Engineer: How does a binder hold on to a site made largely of beta strands, where greasy side chains sit among charged ones and backbone groups need hydrogen-bond partners? The target is a fibronectin type-III domain of the human collagen alpha-1(VII) chain, and the binder is a nanobody.

The target sequence is: GPELTIQNTTAHSLLVAWRSVPGATGYRVTWRVLSGGPTQQQELGPGQGSVLLRDLEPGTDYEVTVSTLFGRSVGPATSLMARTDAS

The starting design is: QVQLVESGGGSVQAGGSLRLSCAASGNTRSLLFMGWFRQAPGKEREGVAALLTSSGKTYYADSVKGRFTVSLDNAKNTVYLQMNSLKPEDTALYYCAAGQAFLSDNLNPVNNAVYWGQGTQVTVSA

Predicted complex (target, then binder):
């Protein structure tokens, strides 16, 4: 999957970025609290290489996964774990 | 700001053991992970072992599984790497690293959120 970076963190947000994957028709970004809870999801177009995850809890560990989309197929995924800043 | 200071490197014969230590100071509450990385001459730096500070969950490179153990002493803010059954190919400069984000699949720290120690040399002779 795409190599992921964190461009910025705040107490309530994570800015996740990646390099475009040739042939991708889009990306699926999911995130959840690492200790447990519901998974949130957002789909992005092929020209997008970043996403701002908002409304996060401070000082909290999240798992973020970015999957490459090829039409209706879900391609390779990459996950990172990140901690938001303390409030 | 976080400061990391490694110790415990040295020279041993193949089959021997060493224990590396990395003491962390400063804003250590911001750290998601602490871990160990290594770089041999002419090679790229690679992840060796890491742990998540909140749960203690550990991750290891395939090449060291069963031989190396990473652990954390919370009271001392110190992460250790116990290296057993050392091989000549383990020879490298070993770095402590810690940060706010981590790629568990290949044990890579995420660039903009990483602190590094100065490194400690491990040399394993045949």
């Amino acid at each position: 999957g795409p190599e992921l970076t964190i461009q910025n963190t705040t107490a309530h947000s994570l800015l996740v970025a990646w390099r475009s994957v040739p042939g991708a028709t889009g990306y699926r970004v999911t995130w959840r609290v690492l200790s447990g809870g519901p998974t949130q999801q957002q789909e992005l177009g092929p020209g997008q290489g970043s996403v701002l995850l908002r409304d996060l809890e401070p000082g909290t560990d999240y798992e973020v996964t970015v999957s490459t989309l090829f039409g209706r197929s879900v391609g390779p995924a990459t996950s990172l774990m990140a901690r938001t800043d303390a409030s | 700001q976080v400061q990391l200071v490694e110790s415990g490197g040295g020279s041993v014969q193949a089959g021997g053991s060493l224990r590396l230590s990395c003491a962390a100071s400063g804003n250590t509450r911001s750290l998601l992970f602490m871990g160990w990385f290594r770089q041999a001459p002419g090679k790229e730096r690679e992840g060796v072992a890491a742990l998540l500070t909140s749960s203690g969950k550990t991750y290891y490179a395939d090449s060291v599984k069963g031989r190396f153990t990473v652990s954390l002493d919370n009271a001392k803010n110190t992460v250790y790497l116990q290296m057993n059954s050392l091989k000549p190919e383990d020879t490298a400069l070993y770095y402590c690293a810690a940060g706010q984000a981590f790629l568990s699949d290949n044990l890579n720290p995420v660039n903009n959120a990483v602190y590094w120690g100065q490194g400690t040399q491990v040399t394993v002779s045949a």

Analyst: Every structure and outcome here is a computed prediction, untested by experiment. Numbering runs sequentially along each chain and follows no antibody scheme. At the start, all three binding loops, CDR1 to CDR3, meet the target, mostly along its stretch from L80 to R83.

Engineer: Take L to I at position 103 in CDR3, where leucine rests against target L80. Would this variant hurt the binder's grip?

Analyst: No, it is predicted to improve it, and it becomes the best design so far. Isoleucine still meets target L80, while binder Q100 loses a hydrogen bond to target T9. These contacts don't explain the gain.

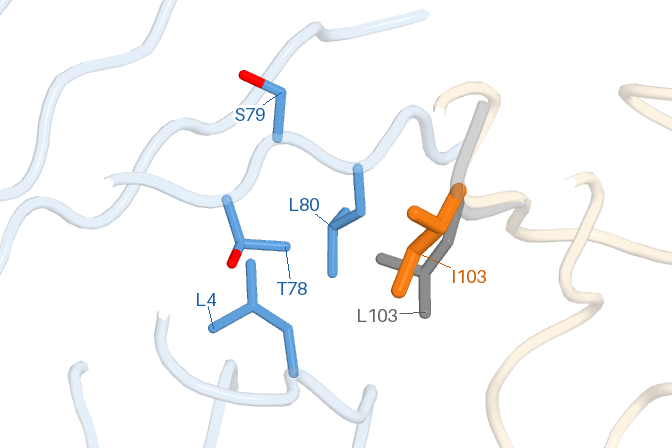
L to I at position 103, with the old side chain gray, the new one orange, and target L4, T78, S79 and L80 blue. These views use one predicted model apiece and draw its polar contacts as dashes; the discussion ignores those that don't recur across predictions.

Engineer: Consider S to Y at position 30 in CDR1 with T to A at position 53 in CDR2. The serine grazes target R83, and the threonine hydrogen-bonds to it. What is the binding consequence?

Analyst: None, as modelled, so neither mutation is kept. Binder Y30 reaches target A86, and binder A53 loses contact. Elsewhere, binder Y59 meets target M81, and binder S104 pairs backbones with target S79. Gains and losses may cancel.

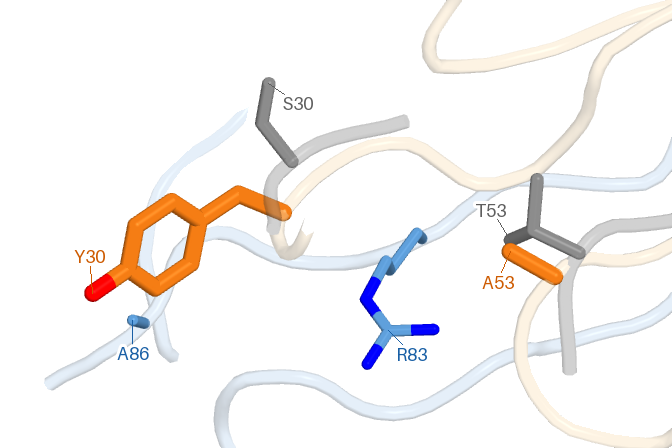
S to Y at position 30 and T to A at position 53, with target R83 and A86.

Engineer: Binder A101 in CDR3 sits against target A82. How does A to V at position 101 affect the thermodynamic favourability of binding?

Analyst: It is predicted to be essentially unaffected, so alanine stays. Valine contacts target I6 and L80 instead, perhaps trading one small nonpolar contact for another.

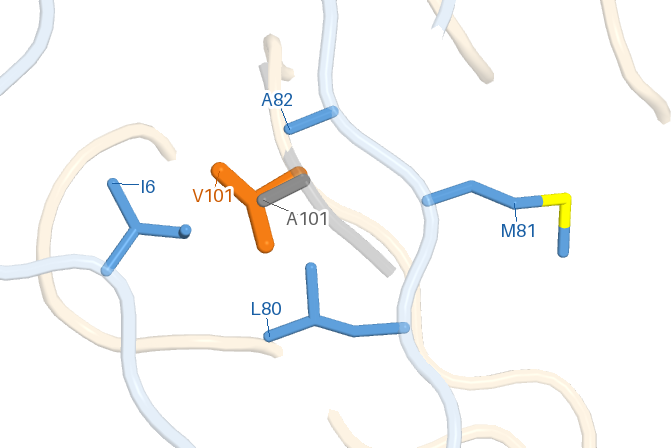
A to V at position 101, with target I6, L80, M81 and A82.

Engineer: Binder S104 in CDR3 only brushes target M81. With S to R at position 104, does the binder become less sticky?

Analyst: No, it is computed to be about equally sticky, and the mutation is dropped. Arginine forms a salt bridge with target E63, hydrogen-bonds to target S79 and lies against S79 and M81. Binder Y59 also meets that methionine. The cost of stripping water from arginine may offset these additions.

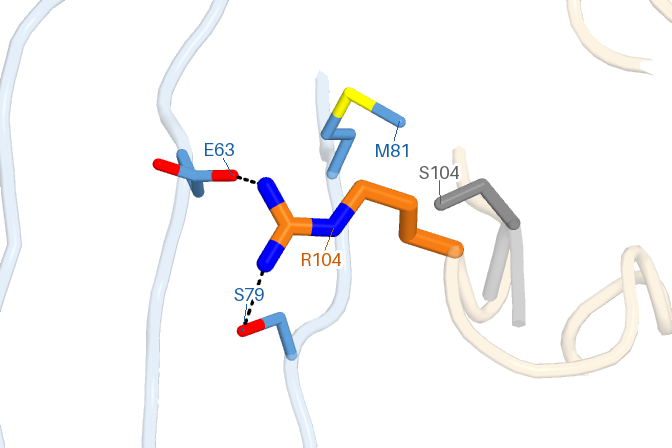
S to R at position 104, with target E63, S79 and M81.

Engineer: Evaluate A to V at position 101 with I to S at position 103, where the old residues touch target A82 and L80 respectively. Better binder, worse or equivalent?

Analyst: Better, by prediction, and both mutations carry forward. Valine meets target I6 and L80, serine skims target S79 and L80, and binder V110 gains contact with that leucine. Valine alone makes little difference, so the serine appears to matter, though it may need the valine alongside.

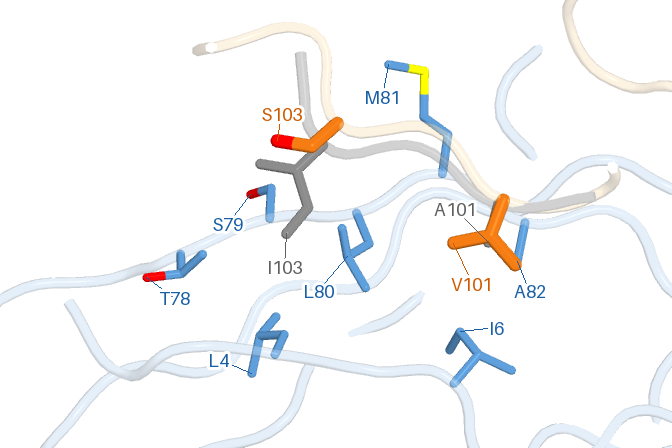
A to V at position 101 and I to S at position 103, with target I6, S79, L80 and A82.

Engineer: Binder L32 in CDR1 nestles against target D61, M81 and A82, and binder S54 in CDR2 hydrogen-bonds to that aspartate. Would L to K at position 32 with S to G at position 54 hurt the grip?

Analyst: Yes, it is expected to weaken binding greatly, and the pair is discarded. No reliable bound arrangement emerges. Burying a charge in leucine's place may be costly, but this variant cannot separate the mutations.

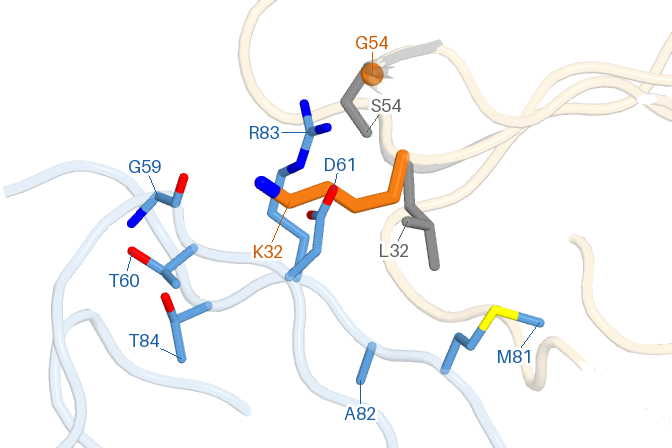
L to K at position 32 and S to G at position 54, laid onto the earlier pose near target D61, M81 and A82.

Engineer: Binder L52 in CDR2 leans on target M81. Describe the consequence of L to M at position 52.

Analyst: Decline, in predicted binding, so leucine stays. Methionine touches the same target residue, leaving the cause unclear. Its more flexible chain may cost more to hold still.

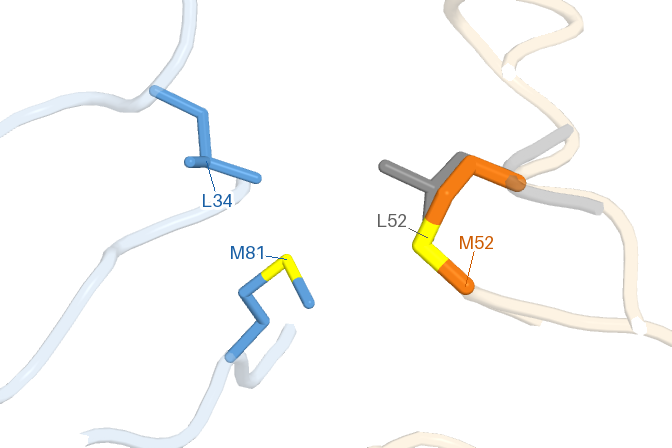
L to M at position 52, with target L34 and M81.

Engineer: Binder S54 bonds to target D61, and binder V110 in CDR3 touches target L80. How does favourability respond to S to D at position 54 with V to A at position 110?

Analyst: It stays about level in the predictions, and neither is kept. Aspartate makes a salt bridge with target R83 but sits near the like charge of target D61, so attraction and repulsion may balance. Alanine has no lasting contact.

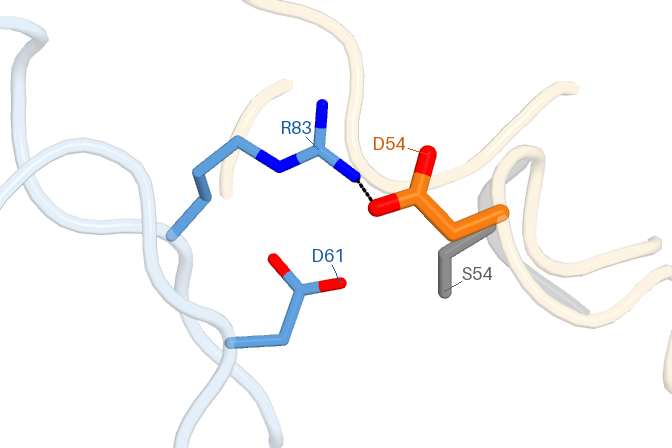
S to D at position 54, with target D61 and R83.

Engineer: Binder N111 in CDR3 has no stable contact with the target. Does N to Y at position 111 make the binder less sticky?

Analyst: No, about equally sticky as modelled, so asparagine remains. Tyrosine lies against target T5, a contact perhaps too peripheral to matter.

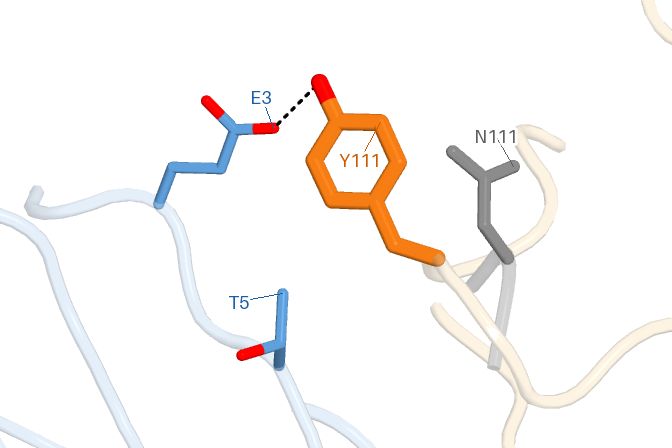
N to Y at position 111, with target E3 and T5.

Engineer: Evaluate N to P at position 112 in CDR3, where asparagine lightly touches target I6 and Q7. Better, worse or equivalent?

Analyst: Equivalent in predicted binding, and it is not adopted. Proline settles against target I6 while binder V110 loses its contact with target L80, plausibly an even exchange.

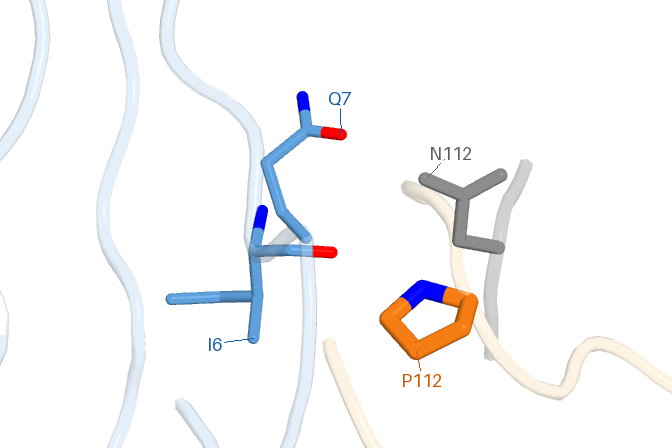
N to P at position 112, with target I6 and Q7.

Engineer: Would L to Y at position 32, replacing the leucine against target D61, M81 and A82, hurt the grip?

Analyst: Yes, predicted binding weakens sharply, so leucine stays. The variant cannot be placed on the target with confidence. The bulky, rigid ring probably doesn't fit the space leucine fills.

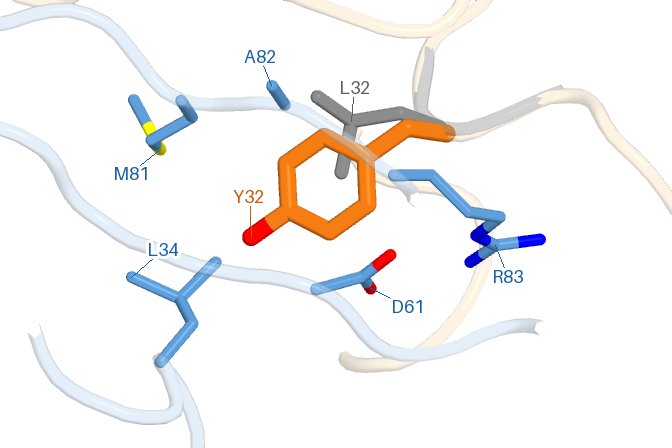
L to Y at position 32, laid onto the earlier pose near target D61, M81, A82 and R83.

Engineer: Binder R29 in CDR1 hydrogen-bonds through its backbone to target R83, and binder S54 bonds to target D61. What is the effect of R to P at position 29 with S to A at position 54?

Analyst: None is predicted, so the best design so far is unchanged. Proline keeps the backbone bond, which presumably doesn't need the arginine side chain. Alanine only brushes target D61 and R83, suggesting that the serine's hydrogen bond is dispensable, at least in this pairing.

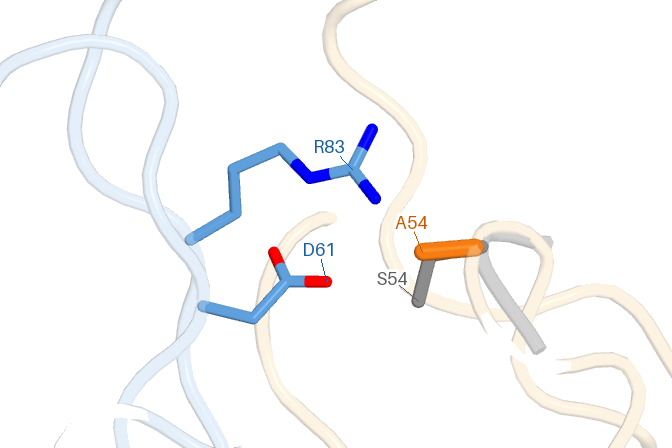
S to A at position 54, with target D61 and R83.

Engineer: How is favourability affected by S to N at position 54 with S to T at position 104? The first serine bonds to target D61, and the second grazes target M81.

Analyst: It is computed to hold steady, and both serines remain. Asparagine hydrogen-bonds to target D61 and R83, and threonine rests on target M81. The added polar bonding may merely replace bonds to water.

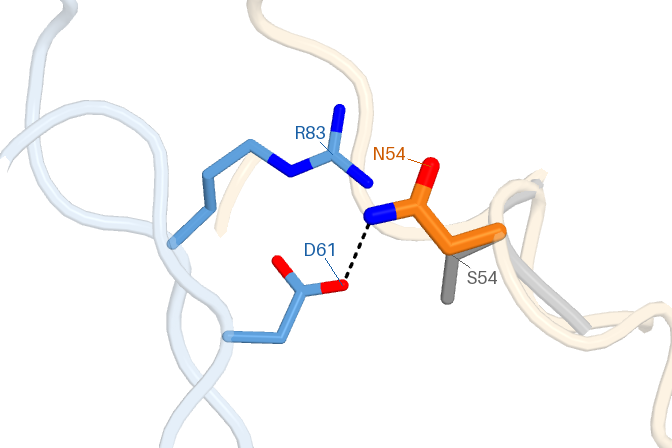
S to N at position 54, with target D61 and R83.

Engineer: Binder L32 lies against target D61, M81 and A82, while binder S103 skims target S79 and L80. With L to N at position 32 and S to R at position 103, does the binder become less sticky?

Analyst: Yes, far less sticky by prediction, and both are dropped. Asparagine turns to target R83, touching it and hydrogen-bonding to it, while arginine lies on target T78 and L80. Binder S54, K57 and S104 gain contacts with target R83, L34 and S79 respectively. However, binder R29 and L31 lose their backbone bonds to target R83, and binder L52 leaves target M81. A polar residue at 32 may rearrange the interface, although the arginine could share the blame.

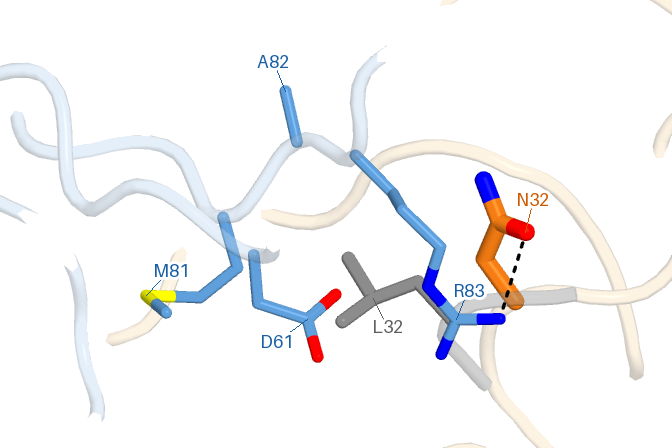
L to N at position 32, with target D61, M81, A82 and R83.

Engineer: Evaluate V to M at position 110, where valine touches target L80. Better, worse or equivalent?

Analyst: Equivalent, as modelled, so valine stays. Methionine meets the same leucine, and its extra length seems to add nothing.

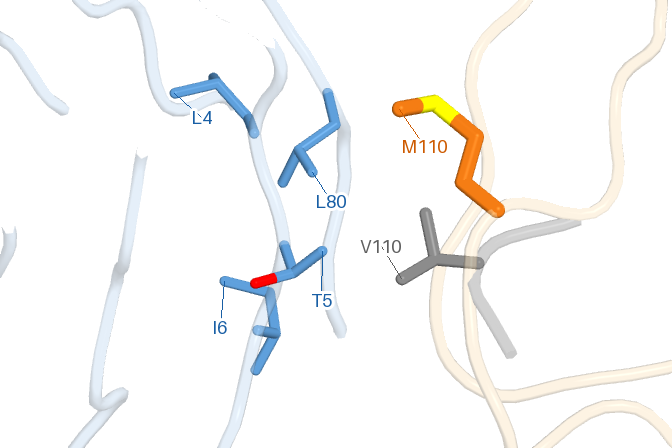
V to M at position 110, with target L4, T5, I6 and L80.

Engineer: Would L to K at position 32 with V to R at position 110 hurt the grip? The leucine contacts target D61, M81 and A82, and the valine contacts target L80.

Analyst: Yes, expected binding falls steeply, and neither is kept. No trustworthy picture of the complex emerges. The mutations aren't separated here, but both variants with lysine at 32 fare very badly, which makes it the likelier cause.

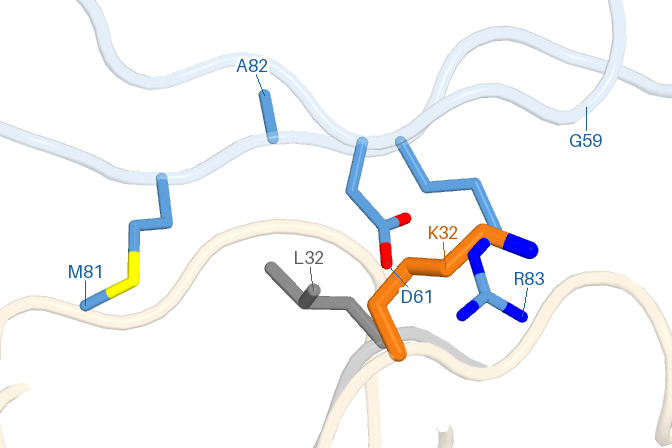
L to K at position 32, laid onto the earlier pose near target D61, M81, A82 and R83.

Engineer: Give a verdict on the consequence of V to L at position 110, again replacing the valine against target L80.

Analyst: None, in the predictions, and valine remains. Leucine makes only glancing contact with target L4, T5, I6 and L80. Together with the alanine and methionine variants, this suggests that close packing here contributes little.

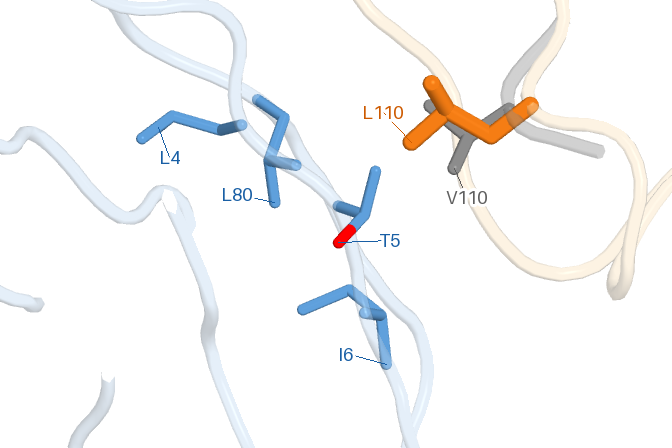
V to L at position 110, with target L4, T5, I6 and L80.

Engineer: How does favourability change with L to F at position 32, where leucine sits against target D61, M81 and A82?

Analyst: It is predicted to go down a long way, so leucine is retained. Phenylalanine touches target L34, D61, M81 and R83, but binder L52 comes off target M81, and binder T53 loses its hydrogen bond to target R83. Being nonpolar is apparently not enough, and the larger ring may push CDR2 out of place.

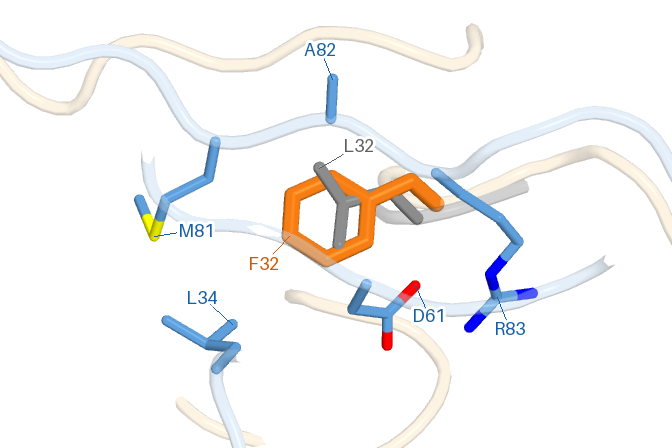
L to F at position 32, with target L34, D61, M81, A82 and R83.

Engineer: Evaluate S to A at position 104 with P to K at position 109, both in CDR3. The serine brushes target M81, and the proline has no lasting contact. Better, worse or equivalent?

Analyst: Better in predicted binding, and both mutations are kept. Lysine hydrogen-bonds to the backbone of target L4, while alanine still only brushes target M81. Binder F102 stops resting on that methionine, and binder V110 leaves target L80. The new bond may help, as may freeing the loop from proline, but neither mutation can be credited alone.

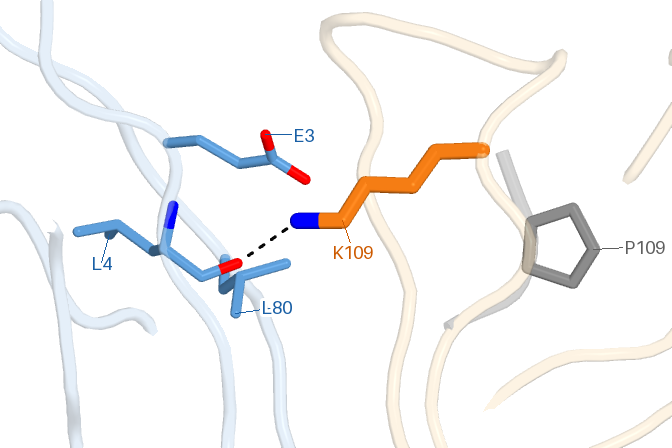
P to K at position 109, with the old binder laid onto the new pose near target E3, L4 and L80.

Engineer: Which design is best overall?

Analyst: That last variant, which is predicted to bind far better than the start and has a confidently modelled interface. It differs from the start by V101, S103, A104 and K109, all in CDR3.

Its sequence is: QVQLVESGGGSVQAGGSLRLSCAASGNTRSLLFMGWFRQAPGKEREGVAALLTSSGKTYYADSVKGRFTVSLDNAKNTVYLQMNSLKPEDTALYYCAAGQVFSADNLNKVNNAVYWGQGTQVTVSA

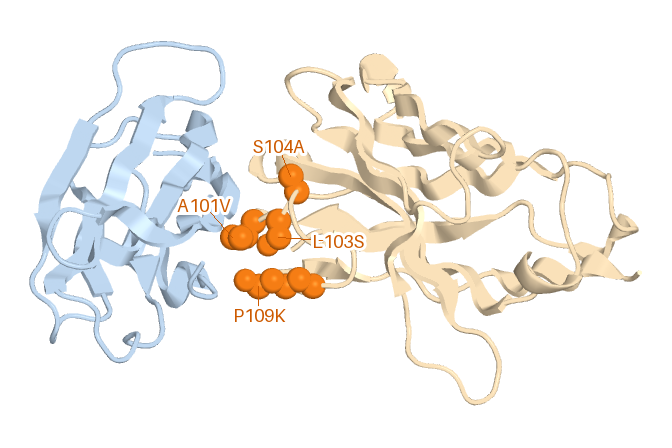
The whole final complex, with the target pale blue, the binder pale orange, and side chains that differ from the start as orange spheres.

Engineer: What does this target want from a binder?

Analyst: The predictions favor leucine at binder position 32, against target D61, M81 and A82, and leucine at 52, against the same methionine. Hydrogen bonds surround this patch. Target R83 is held by the backbones of binder R29 and L31 and by binder T53 and Q100. That glutamine also bonds to target T9 and D85, while binder F102 pairs backbones with target M81.

In CDR3, they favor valine at 101, against target I6 and L80, together with a small serine at 103. They also favor alanine at 104 paired with lysine at 109, which reaches the target's backbone. Binder position 54 tolerates several small or polar residues, and 110 several nonpolar ones, without gain.

They argue against methionine at 52 and, most strongly, against aromatic rings at 32. Lysine and asparagine there also look harmful, though each appears only alongside another mutation. Added contacts often bring no predicted benefit, so preserving the fit around target M81 and R83 comes first.